A binder at this site on an mRNA interferase from Lachnospiraceae faces a mixed chemical problem. Nonpolar side chains lie among lysines, arginines and exposed backbone, so covering the greasy patches also takes water away from polar groups that then need new partners.

Target sequence: MVKNNHSRDIALRRGNIVWVDFGIYANRSKQGGIRPACIVSNNKCNEHSPVVTVVPITSKSKKKGLPTHIDVDKKDASGLIRDSVALTEQIQSIDKMDIRKVSGMITNQSVMKKITGGIAIQCGIYLMPELD

Starting nanobody: QVQLVESGGGLVQAGGSLRLSCAASGFTDGIKKYWWYRQAPGKEREWVAAINDDGGDTWYADSVKGRFTISRDNAKNTVYLQMNSLKPEDTAVYYCNVDVYRGDELLGDYWGQGTQVTVSA

Predicted complex (target, then binder):
Amino acid sequence: MVKNNHSRDIALRRGNIVWVDFGIYANRSKQGGIRPACIVSNNKCNEHSPVVTVVPITSKSKKKGLPTHIDVDKKDASGLIRDSVALTEQIQSIDKMDIRKVSGMITNQSVMKKITGGIAIQCGIYLMPELD
Amino acid sequence: QVQLVESGGGLVQAGGSLRLSCAASGFTDGIKKYWWYRQAPGKEREWVAAINDDGGDTWYADSVKGRFTISRDNAKNTVYLQMNSLKPEDTAVYYCNVDVYRGDELLGDYWGQGTQVTVSA
């Protein structure tokens, strides 16, 4: 059986849309199959570490109104086929071996800035506005 | 099943143009997205352009924006990359790639064998 090795030759960069086998969880799969996520780890980590940090992406309409949900319209992300939402509160590390495809990237820098902002909110960076 | 065959590569002087073709054969279920990738010697493979199943949306890497155009001929199941104003840094093997989806799930990922593009100074 010949495996397709072409996807393993693609560099991983912050902003890439990757398709990840989240079904490797031992006791559950929230959604079977290979699902999209955005790489948010820095590019030195992406080059040298066996893991990357990602934010899962889902189709639009989930948990509307949360400040950690960032709209990612398909026109702004070459790796997506529909308007979607990045769930920055679900930021997580994944093993590079669980990446099945690198499918382009978020191409709009304003969207990447909003994703960064959502991660900051999730991590409590903006909990003290009086620091202004 | 799905076969992807690239053609149209070759040697061209800087400033010149080439048109790559990718002939797709075989039927697959689902929504498709069509890609061109390239890989320069000693470098990792990078995406260049993409077009969705109905041809209404296109995407380009910053390095080729304004110079390259991806298009699709539905009747021939063929995807094209028109490459204008070519530069020596565009020298690479160019690969056709098709992703097949159903809902939020990736069903398949298919690659061609590649076609060489060489741009001389």

Every verdict on binding here comes from scoring the interface of a predicted structure, so neither structures nor outcomes are measured. Numbering runs sequentially along each chain. Substitutions are always in the binder, and each round builds on the parent sequence, the best design so far, which only a favored variant replaces.

## Round 1: N52H, N97W, D104Q

In CDR3, Asn97 hydrogen-bonds to target Lys101 and Asp104 forms a salt bridge with target Arg82, while Asn52 in CDR2 has no steady partner. What follows from N52H, N97W and D104Q?

The calculation strongly disfavors them and finds no reliable pose. Tryptophan may crowd the lysine, and glutamine lacks the charge for the bridge.

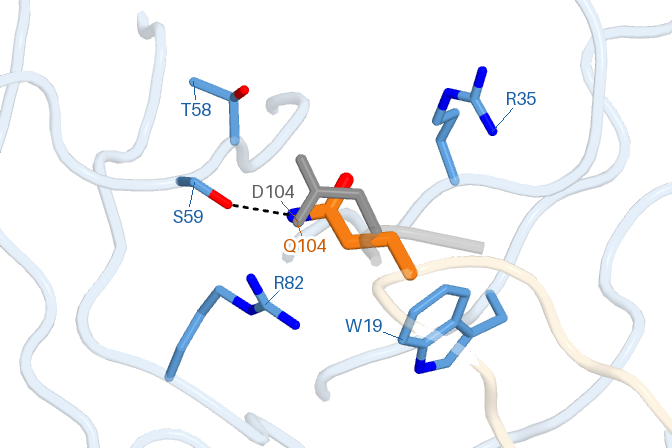
D104Q near target Thr58, Ser59 and Arg82, with the old side chain gray, the new one orange and target residues blue. Throughout, dashed lines are the polar contacts of just the one model drawn; the description keeps to bonds found in a majority of the models.

## Round 2: D57W, Y101M, G103S

Asp57 in CDR2 pairs with target Lys74. In CDR3, Tyr101 rests against target Trp19 and Ile81, and Gly103 grazes target Ile81 and Arg82. How do D57W, Y101M and G103S fare?

By the model, binding is far less likely, and the nanobody's position becomes uncertain. Losing the ion pair, the aromatic ring or glycine's flexibility could each contribute.

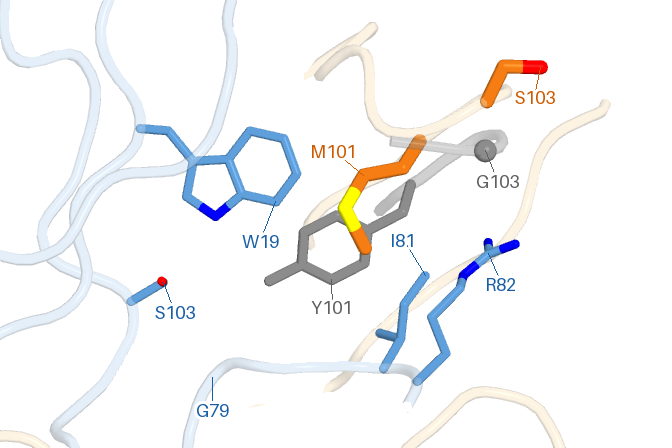
Y101M and G103S near target Trp19, Ile81 and Arg82.

## Round 3: K33N, D104A, E105V

Lys33 in CDR1 hydrogen-bonds to the backbone of target Ser78 and Leu80, Asp104 pairs with target Arg82, and Glu105 touches target Gly33. What do K33N, D104A and E105V do?

They are heavily disfavored, leaving no dependable complex. Asparagine may fall short of that backbone, and alanine cannot keep the salt bridge.

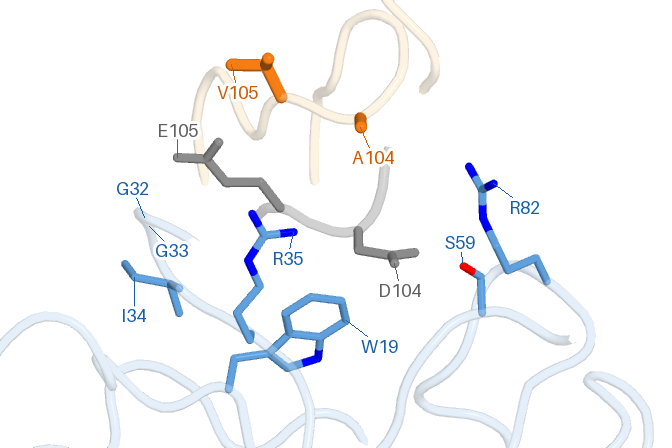
D104A and E105V, overlaid on the parent pose near target Gly33 and Arg82.

## Round 4: N97D, Y101F, L106D

Leu106 in CDR3 nestles against target Trp19, Ile34 and Lys101, with a backbone hydrogen bond to Ile34. Binder Asn97 meets the same lysine, and Tyr101 the same tryptophan. What about N97D, Y101F and L106D?

Predicted binding becomes much less likely, with no clear pose. Burying a carboxylate in leucine's nonpolar niche is a plausible cause, though it is not tested alone.

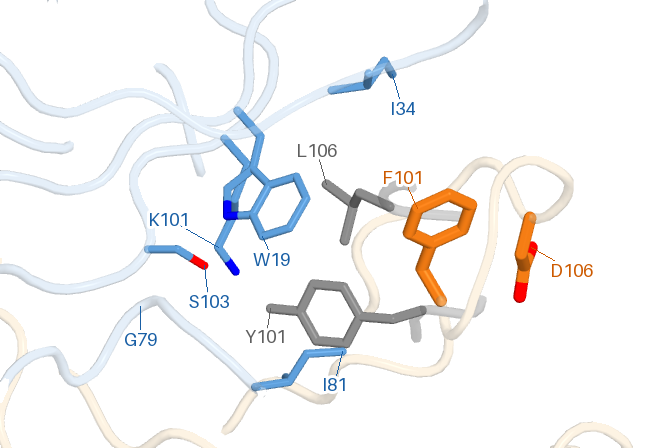
L106D and Y101F, overlaid on the parent pose near target Trp19, Ile34 and Ile81.

## Round 5: N97W, G103H, D104A

Asn97 bonds to target Lys101, while Gly103 and Asp104 lie by target Arg82. How does the model judge N97W, G103H and D104A?

It strongly disfavors them and cannot place the binder reliably. Two polar links are removed, and histidine may restrict the loop.

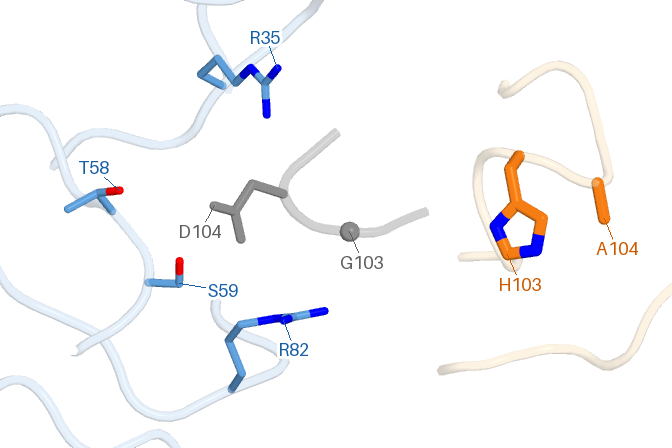
D104A and G103H, overlaid on the parent pose near target Ser59 and Arg82.

## Round 6: Y101V, D104V, L106H

Tyr101 and Leu106 share target Trp19, and Asp104 engages target Arg82. What happens with Y101V, D104V and L106H?

The variant is far less likely to bind, by the model, and its contacts cannot be trusted. Smaller valine and more polar histidine may cover the tryptophan poorly, and the acidic charge is gone too.

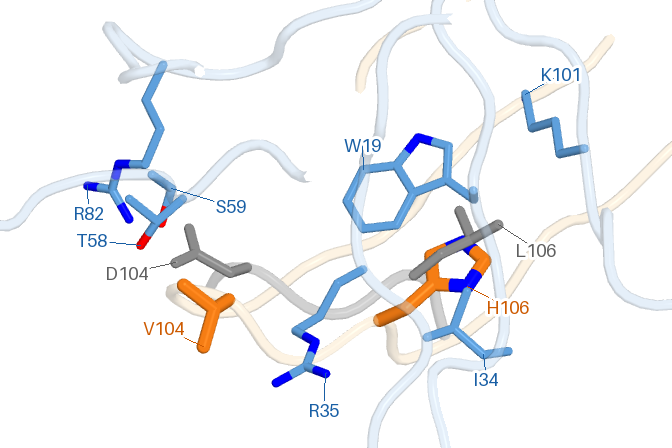
D104V and L106H near target Trp19, Ile34 and Arg82.

## Round 7: D29S

Asp29 in CDR1 makes no lasting contact with the target. Does D29S matter?

The calculation favors it, and it enters the parent sequence. Ser29 has no steady partner either, so direct contacts do not explain the gain.

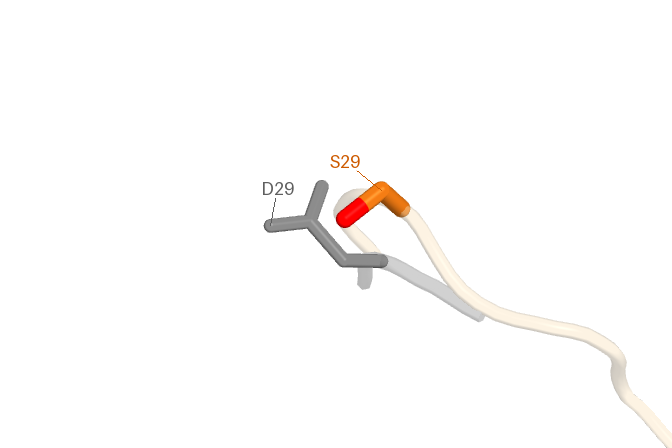
D29S, with no target residue close enough to draw.

## Round 8: N97L, G103M, D104F

Asp104 now hydrogen-bonds to target Ser59 besides pairing with Arg82. Binder Asn97 still meets target Lys101, and Gly103 skims the surface. Do the nonpolar substitutions N97L, G103M and D104F suit these places?

The set is sharply disfavored, and no convincing pose emerges. None of the new side chains can reproduce the polar bonds, which probably contributes.

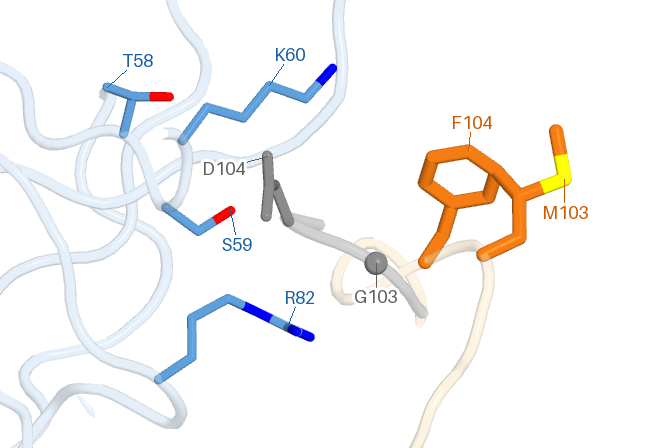
D104F and G103M, overlaid on the parent pose near target Ser59, Lys60 and Arg82.

## Round 9: G56S, G108D, D109T

Gly56 in CDR2 and Gly108 in CDR3 lack steady contacts, while Asp109 leans on target Lys101. What comes of G56S, G108D and D109T?

By the model, binding is more likely, and all three are carried forward. Ser56 stays free, Asp108 brushes target Met1 and Val2, and Thr109 keeps the lysine contact, now joined by framework Tyr37. Binder Trp59 loses its packing against target Ala77, and Asp104 its bond to target Ser59. Better enclosure of the lysine may help, but no single substitution can be credited.

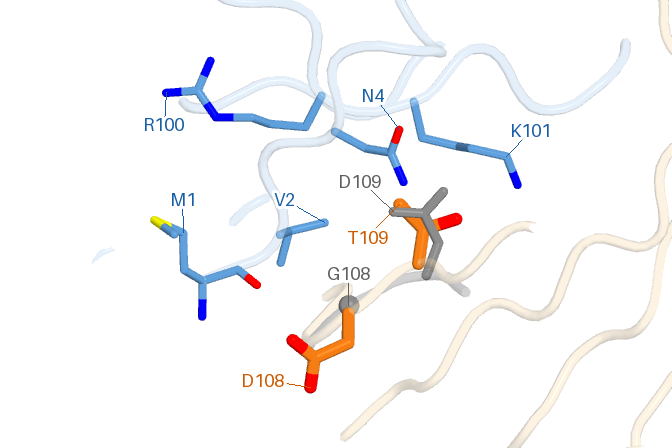
D109T and G108D near target Met1, Val2 and Lys101.

## Round 10: W59K, Y101Q, D108V

Trp59 in CDR2 lies against target Lys74 and Ser78, hydrogen-bonding to that lysine's backbone. Tyr101 covers target Trp19 and Ile81, and Asp108 just reaches the target's N-terminus. How do W59K, Y101Q and D108V compare?

They are strongly disfavored, with no settled pose. Two aromatic surfaces disappear, and the new lysine may repel target Lys74.

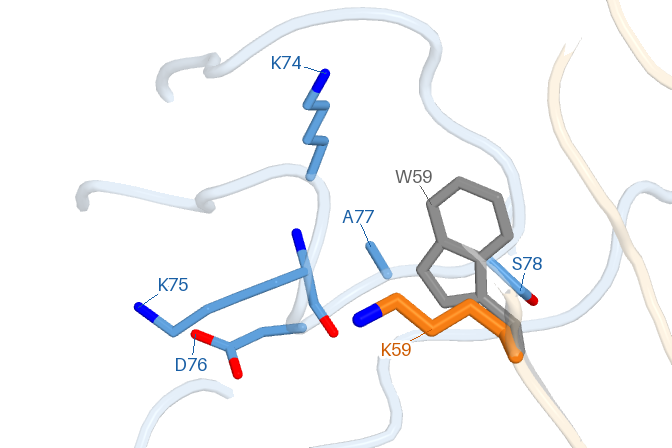
W59K, overlaid on the parent pose near target Lys74, Ala77 and Ser78.

## Round 11: Y101I

Tyr101 spans target Trp19 and Ile81. What does Y101I do by itself?

Binding is much less likely, by the model. Ile101 retains both partners, and Asp104 gains bonds to target Thr58 and Ser59. However, binder Trp35 and Tyr37 lose packing against target Gly104 and Ile10 respectively, and Arg45 loses its hydrogen bond to target His6. The smaller side chain may shift how the whole nanobody sits.

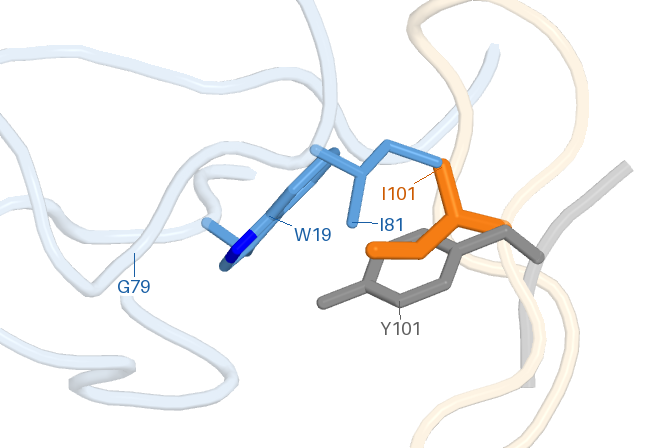
Y101I near target Trp19, Gly79 and Ile81.

## Round 12: N97T, Y101R, L107F

Asn97 bonds to target Lys101, Tyr101 covers target Trp19 and Ile81, and Leu107 grazes target Met1. Where do N97T, Y101R and L107F lead?

The calculation disfavors them by a wide margin and offers no reliable complex. Arginine's charge may suit the nonpolar patch poorly, and threonine may not reach the lysine.

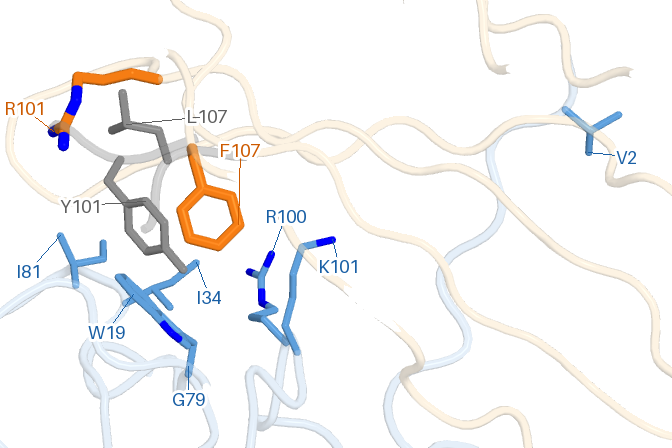
L107F and Y101R near target Val2, Trp19 and Ile81.

## Round 13: I31D, K33V, Y101I

Ile31 in CDR1 has no steady partner, Lys33 bonds to the target backbone at Ser78 and Leu80, and Tyr101 meets target Trp19 and Ile81. What if I31D, K33V and Y101I come together?

The combination is favored and becomes the parent sequence. Asp31 touches target Ile81, Val33 sits against target Gly79, and Ile101 keeps tyrosine's partners. Binder Trp59 gains contact with target Gly79 and a bond to the Ala77 backbone, while Asp57 takes over its packing against target Lys74. Since Y101I alone is strongly disfavored, one or both CDR1 substitutions seem to compensate, perhaps by reseating this target loop.

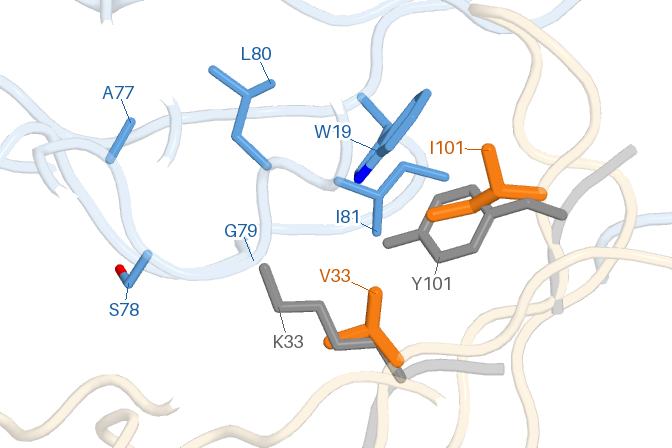
K33V and Y101I near target Trp19, Gly79 and Ile81.

## Round 14: D99S, L106K, L107F

Asp99 in CDR3 forms a salt bridge with target Lys101, Leu106 lies against target Trp19 and Ile34, and Leu107 has no steady contact. What is the effect of D99S, L106K and L107F?

Modelled binding is far less likely, and the pose is unresolved. Removing an acid while adding positive charge near the target lysine is probably costly.

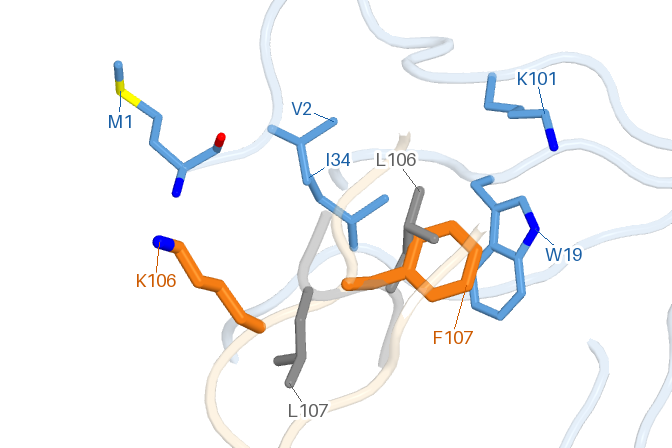
L106K and L107F, overlaid on the parent pose near target Trp19, Ile34 and Lys101.

## Round 15: I101V

Ile101 touches target Trp19 and Ile81. Does trimming one carbon with I101V change anything?

The calculation disfavors it. Val101 reaches both partners, but binder Asp104 loses a hydrogen bond to target Ser59. Valine may fill the space less completely.

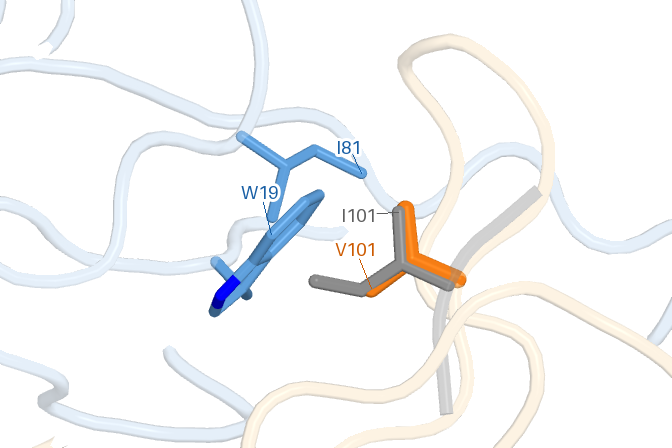
I101V near target Trp19 and Ile81.

## Round 16: D57E, D99P, E105Y

Asp57 and Asp99 pair with target Lys74 and Lys101 respectively, and Glu105 rests on target Gly33. How are D57E, D99P and E105Y received?

They are heavily disfavored, with no trustworthy pose. Proline removes a salt bridge and may distort CDR3, although the other substitutions could share the blame.

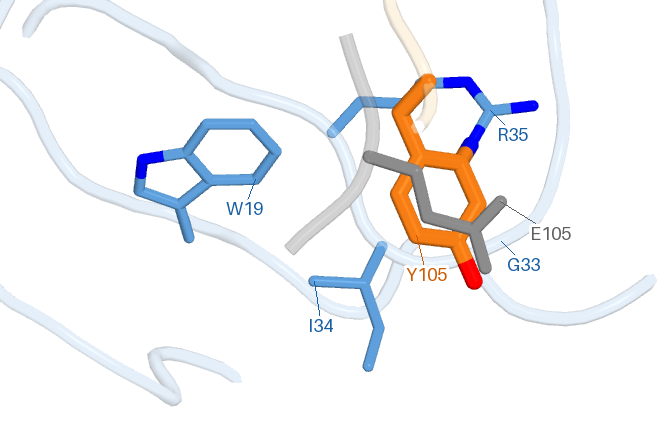
E105Y near target Trp19, Gly33, Ile34 and Arg35.

## Round 17: D57E

Asp57 both touches target Lys74 and pairs with its charge. What does D57E do alone?

By the model, binding is about as likely as before, and the parent sequence stays. Glu57 keeps the contact without the salt bridge, suggesting that this bridge matters little and that the previous round's loss involves D99P, E105Y or both.

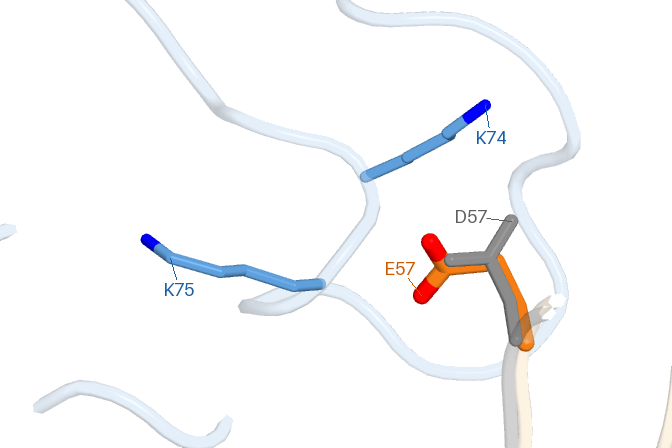
D57E near target Lys74 and Lys75.

## What the target asks of a binder

The best design carries D29S, I31D, K33V, G56S, Y101I, G108D and D109T. Its interface is confidently predicted, and the calculation favors it far above the start.

Final sequence: QVQLVESGGGLVQAGGSLRLSCAASGFTSGDKVYWWYRQAPGKEREWVAAINDDGSDTWYADSVKGRFTISRDNAKNTVYLQMNSLKPEDTAVYYCNVDVIRGDELLDTYWGQGTQVTVSA

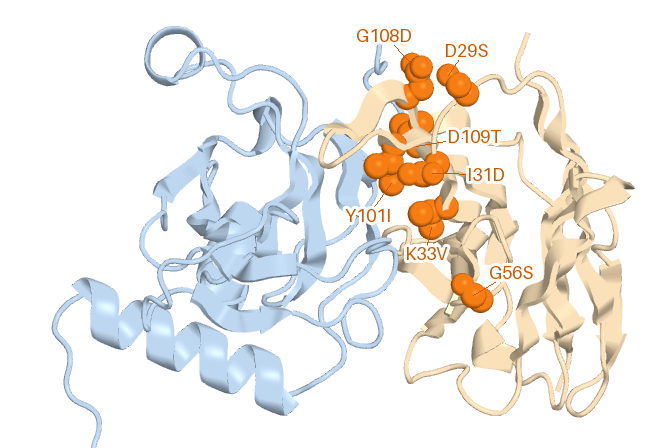
The final complex, with the target pale blue, the binder pale orange and substituted side chains as orange spheres.

The predictions favor nonpolar side chains at binder positions 101 and 106, covering target Trp19, Ile34 and Ile81. At 101, isoleucine is preferred to valine, but it is favored only in the company of Asp31 and Val33. Around target Lys101, the favored designs keep polar Asn97 and acidic Asp99, and they keep Asp104, which ends up hydrogen-bonded to target Thr58 and Ser59.

The binder's aromatic Trp35, Trp47 and Trp59 cover the target loop around Ser78, while framework Tyr37, Arg45 and Trp111 meet target Ile10. Of these, only Trp59 is ever varied. Binder position 57 accepts either acid, and 29, 56, 108 and 109 have room for small polar or acidic replacements.

The predictions argue against charge at binder positions 101 and 106, bulky nonpolar groups at 97, and removal of Trp59, Asp99 or Asp104. These warnings come from combined substitutions, so each is an inference about its own position.